User: The target is an AraC family helix-turn-helix regulatory protein from Collimonas pratensis, possibly just one domain of it.

Target sequence: MQRQLSESREIFSDLVNHARRDLAVRYMENPNFSLGRVAVLLGYSMPSSFTRWFKAEFGESPAIWRKAHMKQQHHNTAGSGGGLP

Starting nanobody: QVQLVESGGGLVQAGGSLRLSCAASGFTISGGTMHWYRQAPGKEREWVAAITSIGGWTHYADSVKGRFTISRDNAKNTVYLQMNSLKPEDTAVYYCNVKRSYVDGTIDDYWGQGTQVTVSS

How does the nanobody sit?

Expert: All structures and binding outcomes here come from computation, not experiment. Numbering is sequential along each chain, rather than by an antibody scheme.

CDR3 lies along the target helix carrying R9 to N17 and reaches across to target R52, A56 and E57. CDR2 meets target R21, V25 and F58. CDR1 touches target A56 and E57, and framework W47 rests on the target's G59–E60 loop. This is our first working design.

User: The first mutant carries G31A, R100K, Y102D and D104K. G31 grazes target D14, R100 pairs with target E10 and D14, Y102 lies against target R9, E10 and S13, and D104 pairs with target R9. What happens?

Expert: Binding is predicted to weaken sharply, and no reliable pose emerges. K104 would face a positive arginine and D102 a negative glutamate, so repulsion is plausible, though no mutation is tested alone.

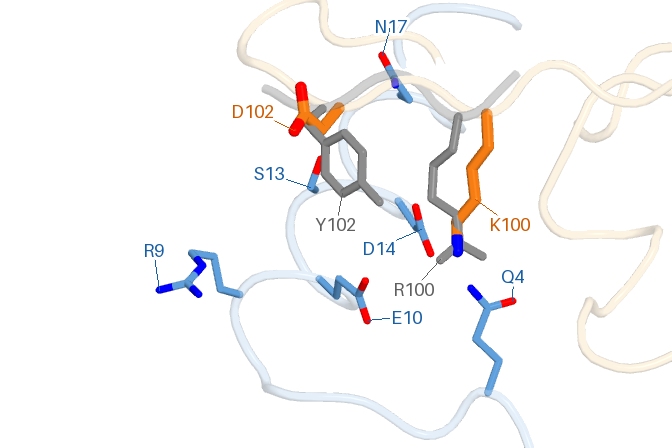
R100K and Y102D near target R9, E10, S13 and D14, with old side chains gray, new ones orange and target residues blue. Only one of the repeated predictions is pictured each time, with dashes for its possible hydrogen bonds; only those that persist from model to model count as bonds in the text.

User: What about S101D? The serine hydrogen-bonds to target E57, and its backbone to target N17.

Expert: This is predicted to weaken binding greatly, leaving no dependable pose. Aspartate probably puts negative charge beside the target glutamate, where a hydroxyl could donate a hydrogen bond.

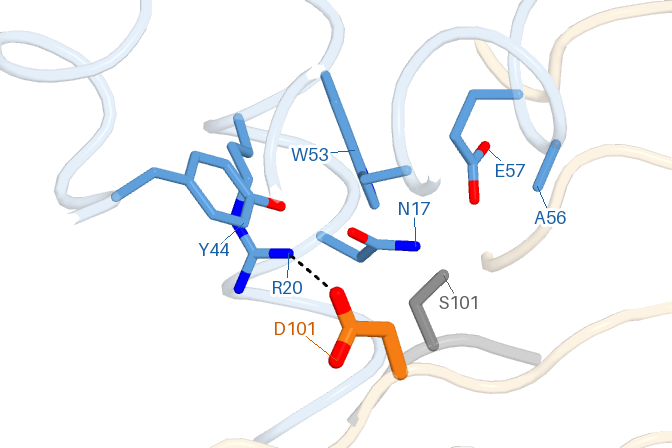
S101D with target N17, W53, A56 and E57.

User: And I107W, where isoleucine rests against target R52 and A56?

Expert: It is predicted to weaken binding. Tryptophan keeps both neighbors and adds target W53, while binder S101 gains a hydrogen bond to target N17. These contacts don't explain the decline.

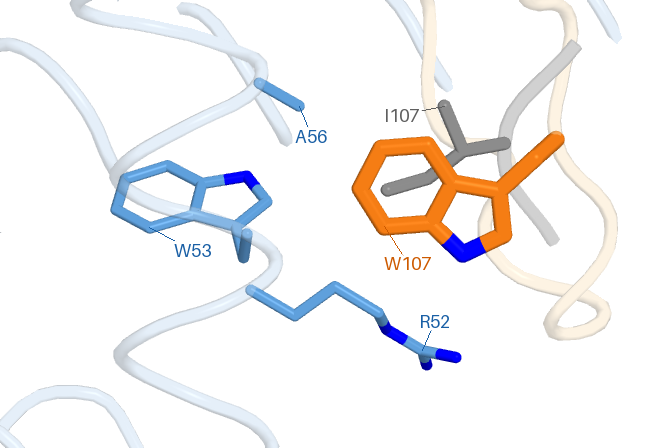
I107W with target R52, W53 and A56.

User: How does S101G fare, removing the side chain that bonds to target E57?

Expert: Predicted binding weakens drastically, with no trustworthy pose. Glycine offers no hydroxyl and may also loosen the loop.

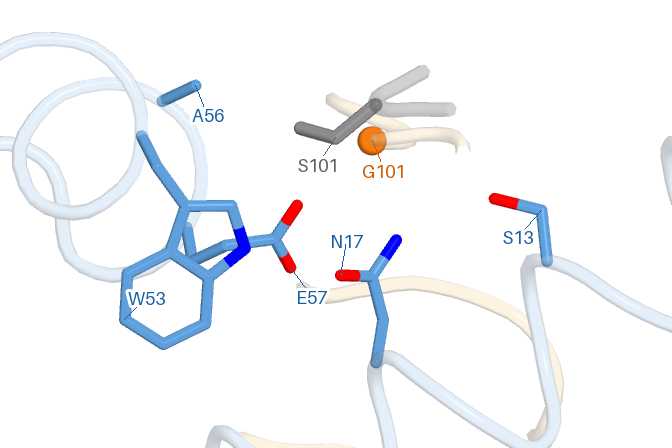
S101G with target S13, N17, W53 and E57.

User: Take H35W, T52F, R100K and Y102N. H35 bonds to the backbone of target A56, T52 touches target R21, and R100 and Y102 both meet target E10.

Expert: Together they are predicted to weaken binding severely, and the placement is uncertain. Two large rings may crowd the interface as CDR3 loses its grip, but the effects can't be separated.

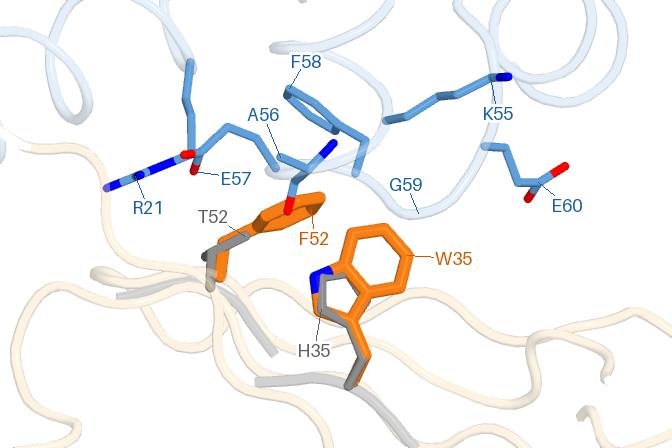
H35W and T52F overlaid on the earlier pose, near target R21, A56 and E57.

User: What does W57E do? This CDR2 tryptophan leans on target V25 and F58.

Expert: It is predicted to strengthen binding, so this becomes the working design. Binder E57 forms a salt bridge with target R21, while binder I54 gains contact with target L15 and a backbone bond to R21. These gains apparently outweigh the lost aromatic packing and the like charge of nearby target D22.

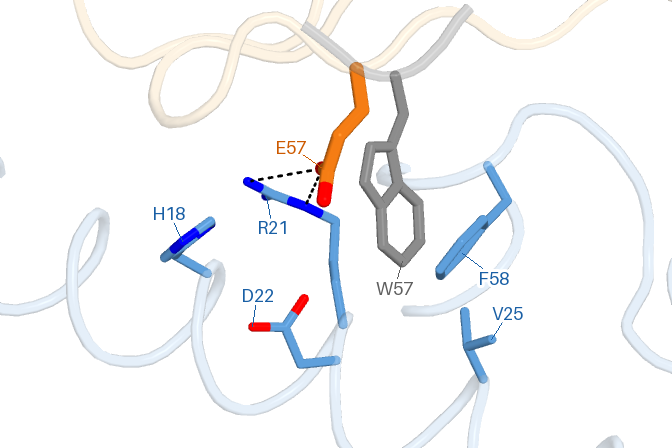
W57E with target R21, D22, V25 and F58.

User: Now consider T52A, E57F, Y102F and T106L. T52 and binder E57 meet target R21, Y102 covers target R9 and E10, and T106 brushes R9.

Expert: The set is predicted to weaken binding. F57 settles against target F58, F102 adds target S13, and A52 and L106 keep similar contacts. Binder H59 and K65 also pick up target W65 and Q72, respectively. Losing the R21 salt bridge is a likely cost, though it isn't isolated.

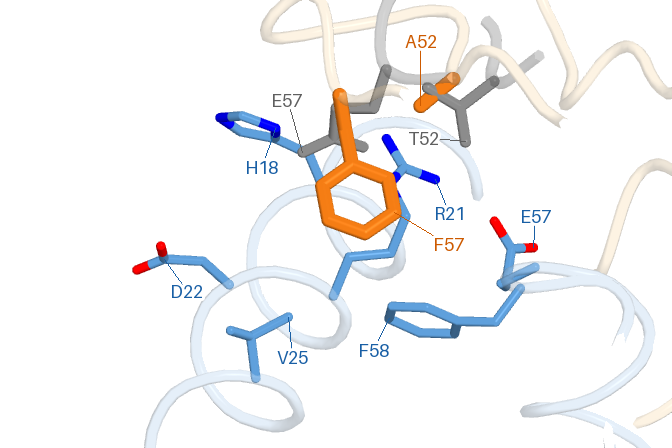
E57F and T52A with target R21, V25 and F58.

User: What about I54W, R100S, V103S and G105N? I54 touches target D14, L15 and H18, R100 pairs with target E10, V103 sits against target F12, S13 and V16, and G105's backbone bonds to target R52.

Expert: A large weakening of binding is predicted, without a convincing pose. The serines give up a charge pair and nonpolar packing, and tryptophan may not fit; any of these could contribute.

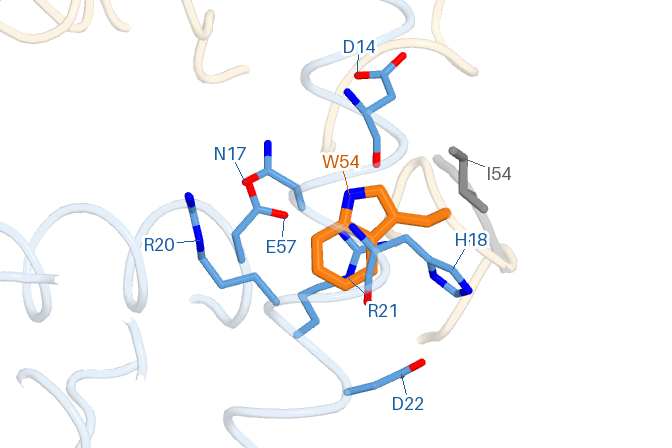
I54W overlaid on the earlier pose, near target D14, H18 and R21.

User: And S101T, at the serine linking target N17 and E57?

Expert: Predicted binding is essentially unchanged, so the working design keeps serine. Threonine retains both bonds, adds another to N17 and touches target W53, while binder G105 loses its bond to target R52. Keeping a small hydroxyl side chain probably explains the tolerance.

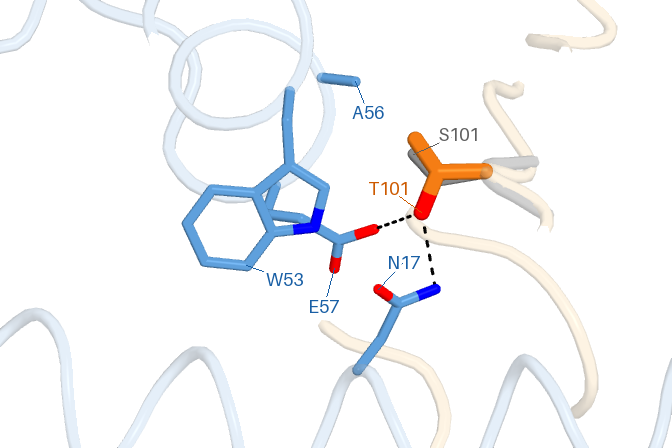
S101T with target N17, W53, A56 and E57.

User: What of I29S? This CDR1 isoleucine has no lasting contact with the target.

Expert: It is predicted to weaken binding greatly, and no reliable pose remains. The contacts don't explain this; isoleucine might support the loop's shape in this design.

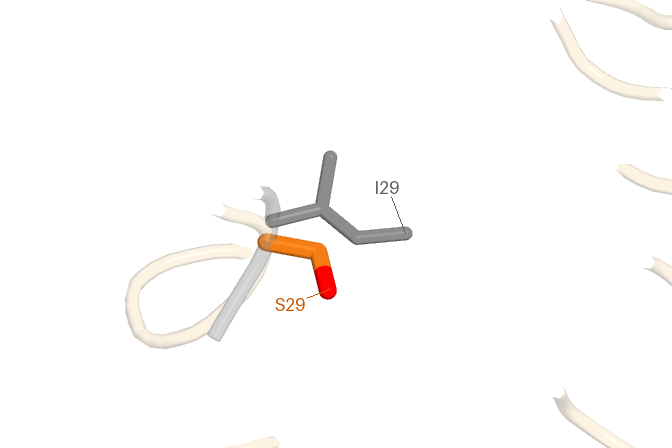
I29S overlaid on the earlier pose, with no target residue close enough to draw.

User: Next come T33M, S53H, E57W and G105M. T33 hydrogen-bonds to target E57, S53 grazes target D14, binder E57 pairs with target R21, and G105's backbone bonds to target R52.

Expert: Binding is expected to weaken sharply, with the pose unresolved. All four add bulk, and both the T33 hydroxyl and the salt bridge disappear, so several causes are possible.

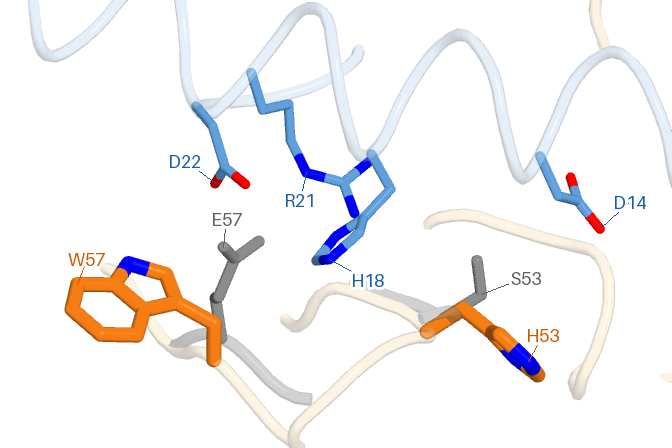
E57W and S53H overlaid on the earlier pose, near target D14, H18, R21 and D22.

User: How about S53P, I54Y, G105R and I107L? S53 and I54 lie by target D14, I54's backbone bonds to target H18 and R21, and G105 and I107 meet target R52.

Expert: This mutant is predicted to weaken binding severely and has no credible placement. Proline could distort CDR2, and R105 could repel target R52, but neither is tested separately.

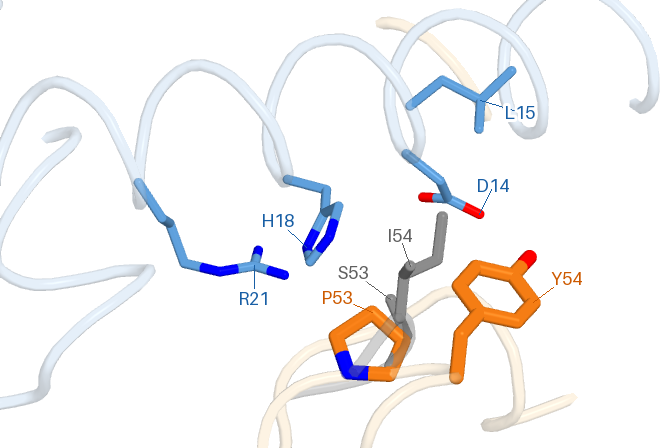
I54Y and S53P overlaid on the earlier pose, near target D14, L15, H18 and R21.

User: Consider T52Y, D104W, T106E and I107G. T52 touches target R21, D104 pairs with target R9, T106 skims R9, and I107 rests on target R52 and A56.

Expert: The prediction is for much weaker binding. Y52 reaches target R21 and E57, and W104 lies on target R9 and F12, but E106 and G107 make no stable contact. The salt bridges to R9 and R21 both vanish, and the added packing probably can't compensate.

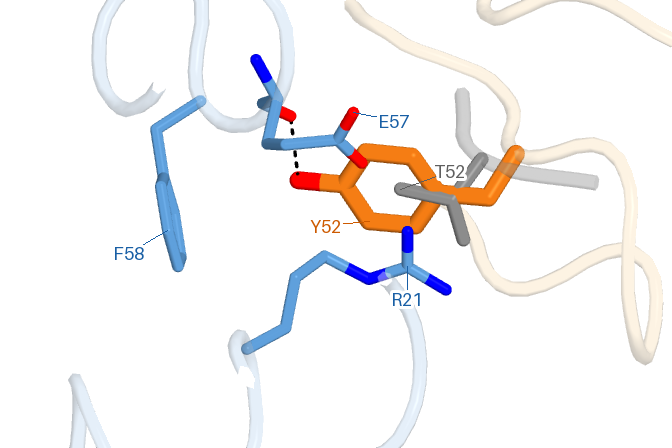
T52Y with target R21, E57 and F58.

User: What about T28H, I29S, T52S and S101T? T28 and I29 have no lasting target contacts, T52 touches target R21, and S101 bonds to target N17 and E57.

Expert: The combination is predicted to strengthen binding and becomes the working design. H28 lies against target S6, E7 and E10, with a backbone bond to E10. S29 bonds to E10 through both backbone and side chain, and touches target I11. S52 only grazes R21, and T101 meets target W53 and keeps its backbone bond to N17, but not the bond to target E57.

The new CDR1 foothold probably outweighs the bonds lost by binder V103 and G105. Since I29S alone is predicted to be damaging and S101T neutral, the benefit seems to depend on context.

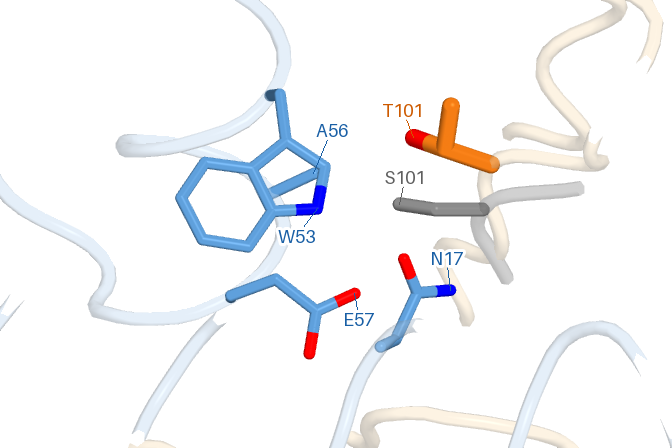
S101T with target N17, W53, A56 and E57.

User: And H59L, where histidine sits against target F58?

Expert: It is predicted to weaken binding greatly, with no dependable pose. Leucine might seem suited to a phenylalanine neighbor, but histidine's flat shape or polarity may matter here.

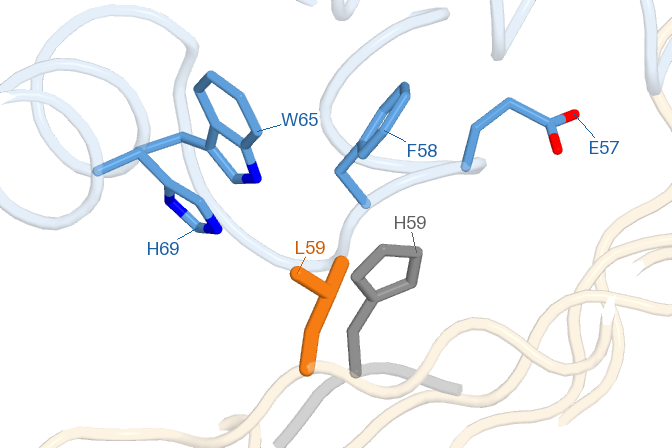
H59L with target E57, F58, W65 and H69.

User: Take S29V, E57W, T101N and T106S. S29 bonds to target E10, binder E57 pairs with target R21, T101 meets target N17 and W53, and T106 brushes target R9.

Expert: Predicted binding weakens substantially. N101 bonds to target W53 and E57, S106 bonds to R9, and W57 covers target V25 and F58. However, V29 disengages and binder H28 loses much of its hold. The CDR1 foothold and R21 salt bridge seem worth more than these additions.

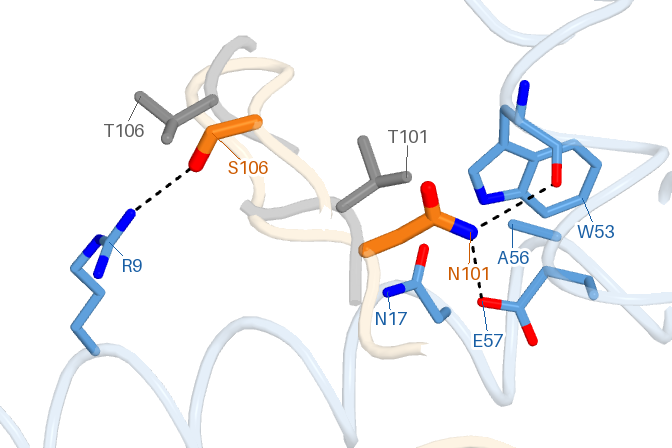
T101N and T106S with target R9, N17, W53 and E57.

User: What about F27H, E57Q, R100H and I107D? F27 skims target E10, binder E57 pairs with target R21, R100 pairs with target E10 and D14, and I107 touches target R52.

Expert: They are predicted to weaken binding drastically, and the pose is uncertain. Glutamine and a mostly neutral histidine would give up salt bridges, a plausible but unisolated cause.

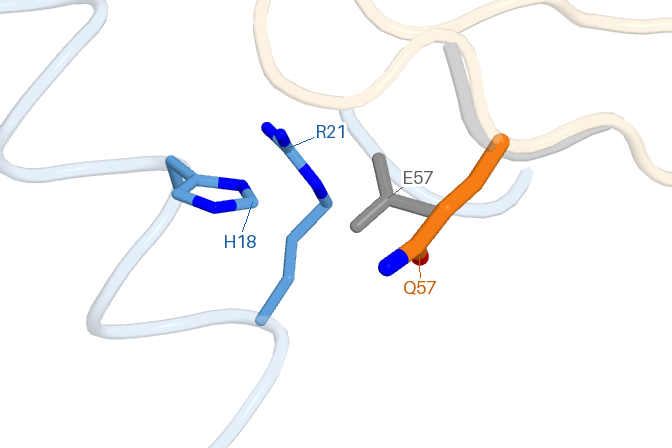
E57Q overlaid on the earlier pose, near target H18 and R21.

User: Suppose H28T, S29I, E57W and T101S restore those starting residues. H28 and S29 hold target E10, binder E57 pairs with target R21, and T101 meets target N17 and W53.

Expert: A large weakening of binding is predicted. The pose shifts, T28 and I29 fall out of contact, W57 leans on R21 and target F58, and S101 keeps only its backbone bond. Only T52S now differs from the start, so it seems unable to supply the gain alone.

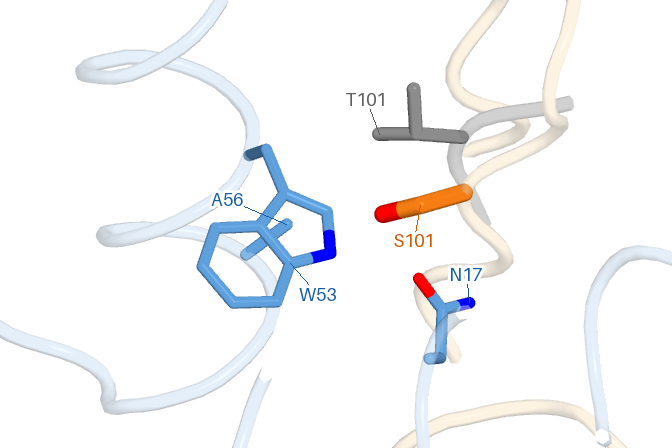
T101S with target N17, W53 and A56.

User: And S29G, at the serine that bonds to target E10 and touches target I11?

Expert: This is predicted to weaken binding. Glycine merely grazes target D14, and binder H28 loses target S6 and its backbone bond to E10, although binder T101 gains bonds to target N17 and E57. In this design, the serine probably steadies the CDR1 foothold.

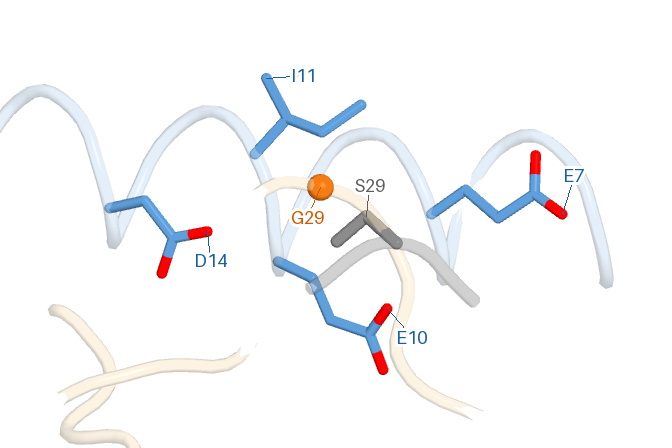
S29G with target E7, E10, I11 and D14.

User: Which design is best overall?

Expert: The working design carrying T28H, I29S, T52S, W57E and S101T. It is predicted to bind much more strongly than the start, with moderate confidence in the interface.

Final sequence: QVQLVESGGGLVQAGGSLRLSCAASGFHSSGGTMHWYRQAPGKEREWVAAISSIGGETHYADSVKGRFTISRDNAKNTVYLQMNSLKPEDTAVYYCNVKRTYVDGTIDDYWGQGTQVTVSS

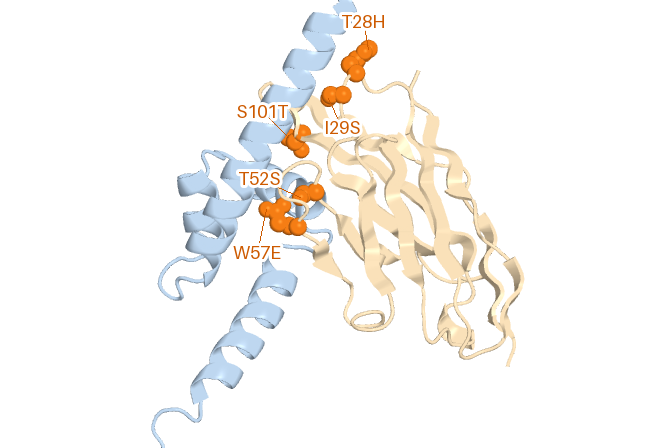
The final complex, with the target pale blue, the binder pale orange and side chains that differ from the start as orange spheres.

User: So what does this target want from a binder?

Expert: The predictions favor matched charges: binder glutamate at 57 for target R21, arginine at 100 for target E10 and D14, and aspartate at 104 for target R9. Of these, only 57 is tested alone. They also favor H28 with S29 against target E10, a small hydroxyl residue at binder 101 near target N17 and W53, and histidine at binder 59 against target F58.

Binder I54, Y102, V103 and I107 supply packing along the helices, while binder T33 and H35 bond to target E57 and A56, though most change only in groups.

The predictions argue against aspartate or glycine at binder 101, tryptophan at 57 or 107, leucine at 59, and serine at 29 without its accompanying mutations. Extra contacts generally don't appear to repay a lost salt bridge.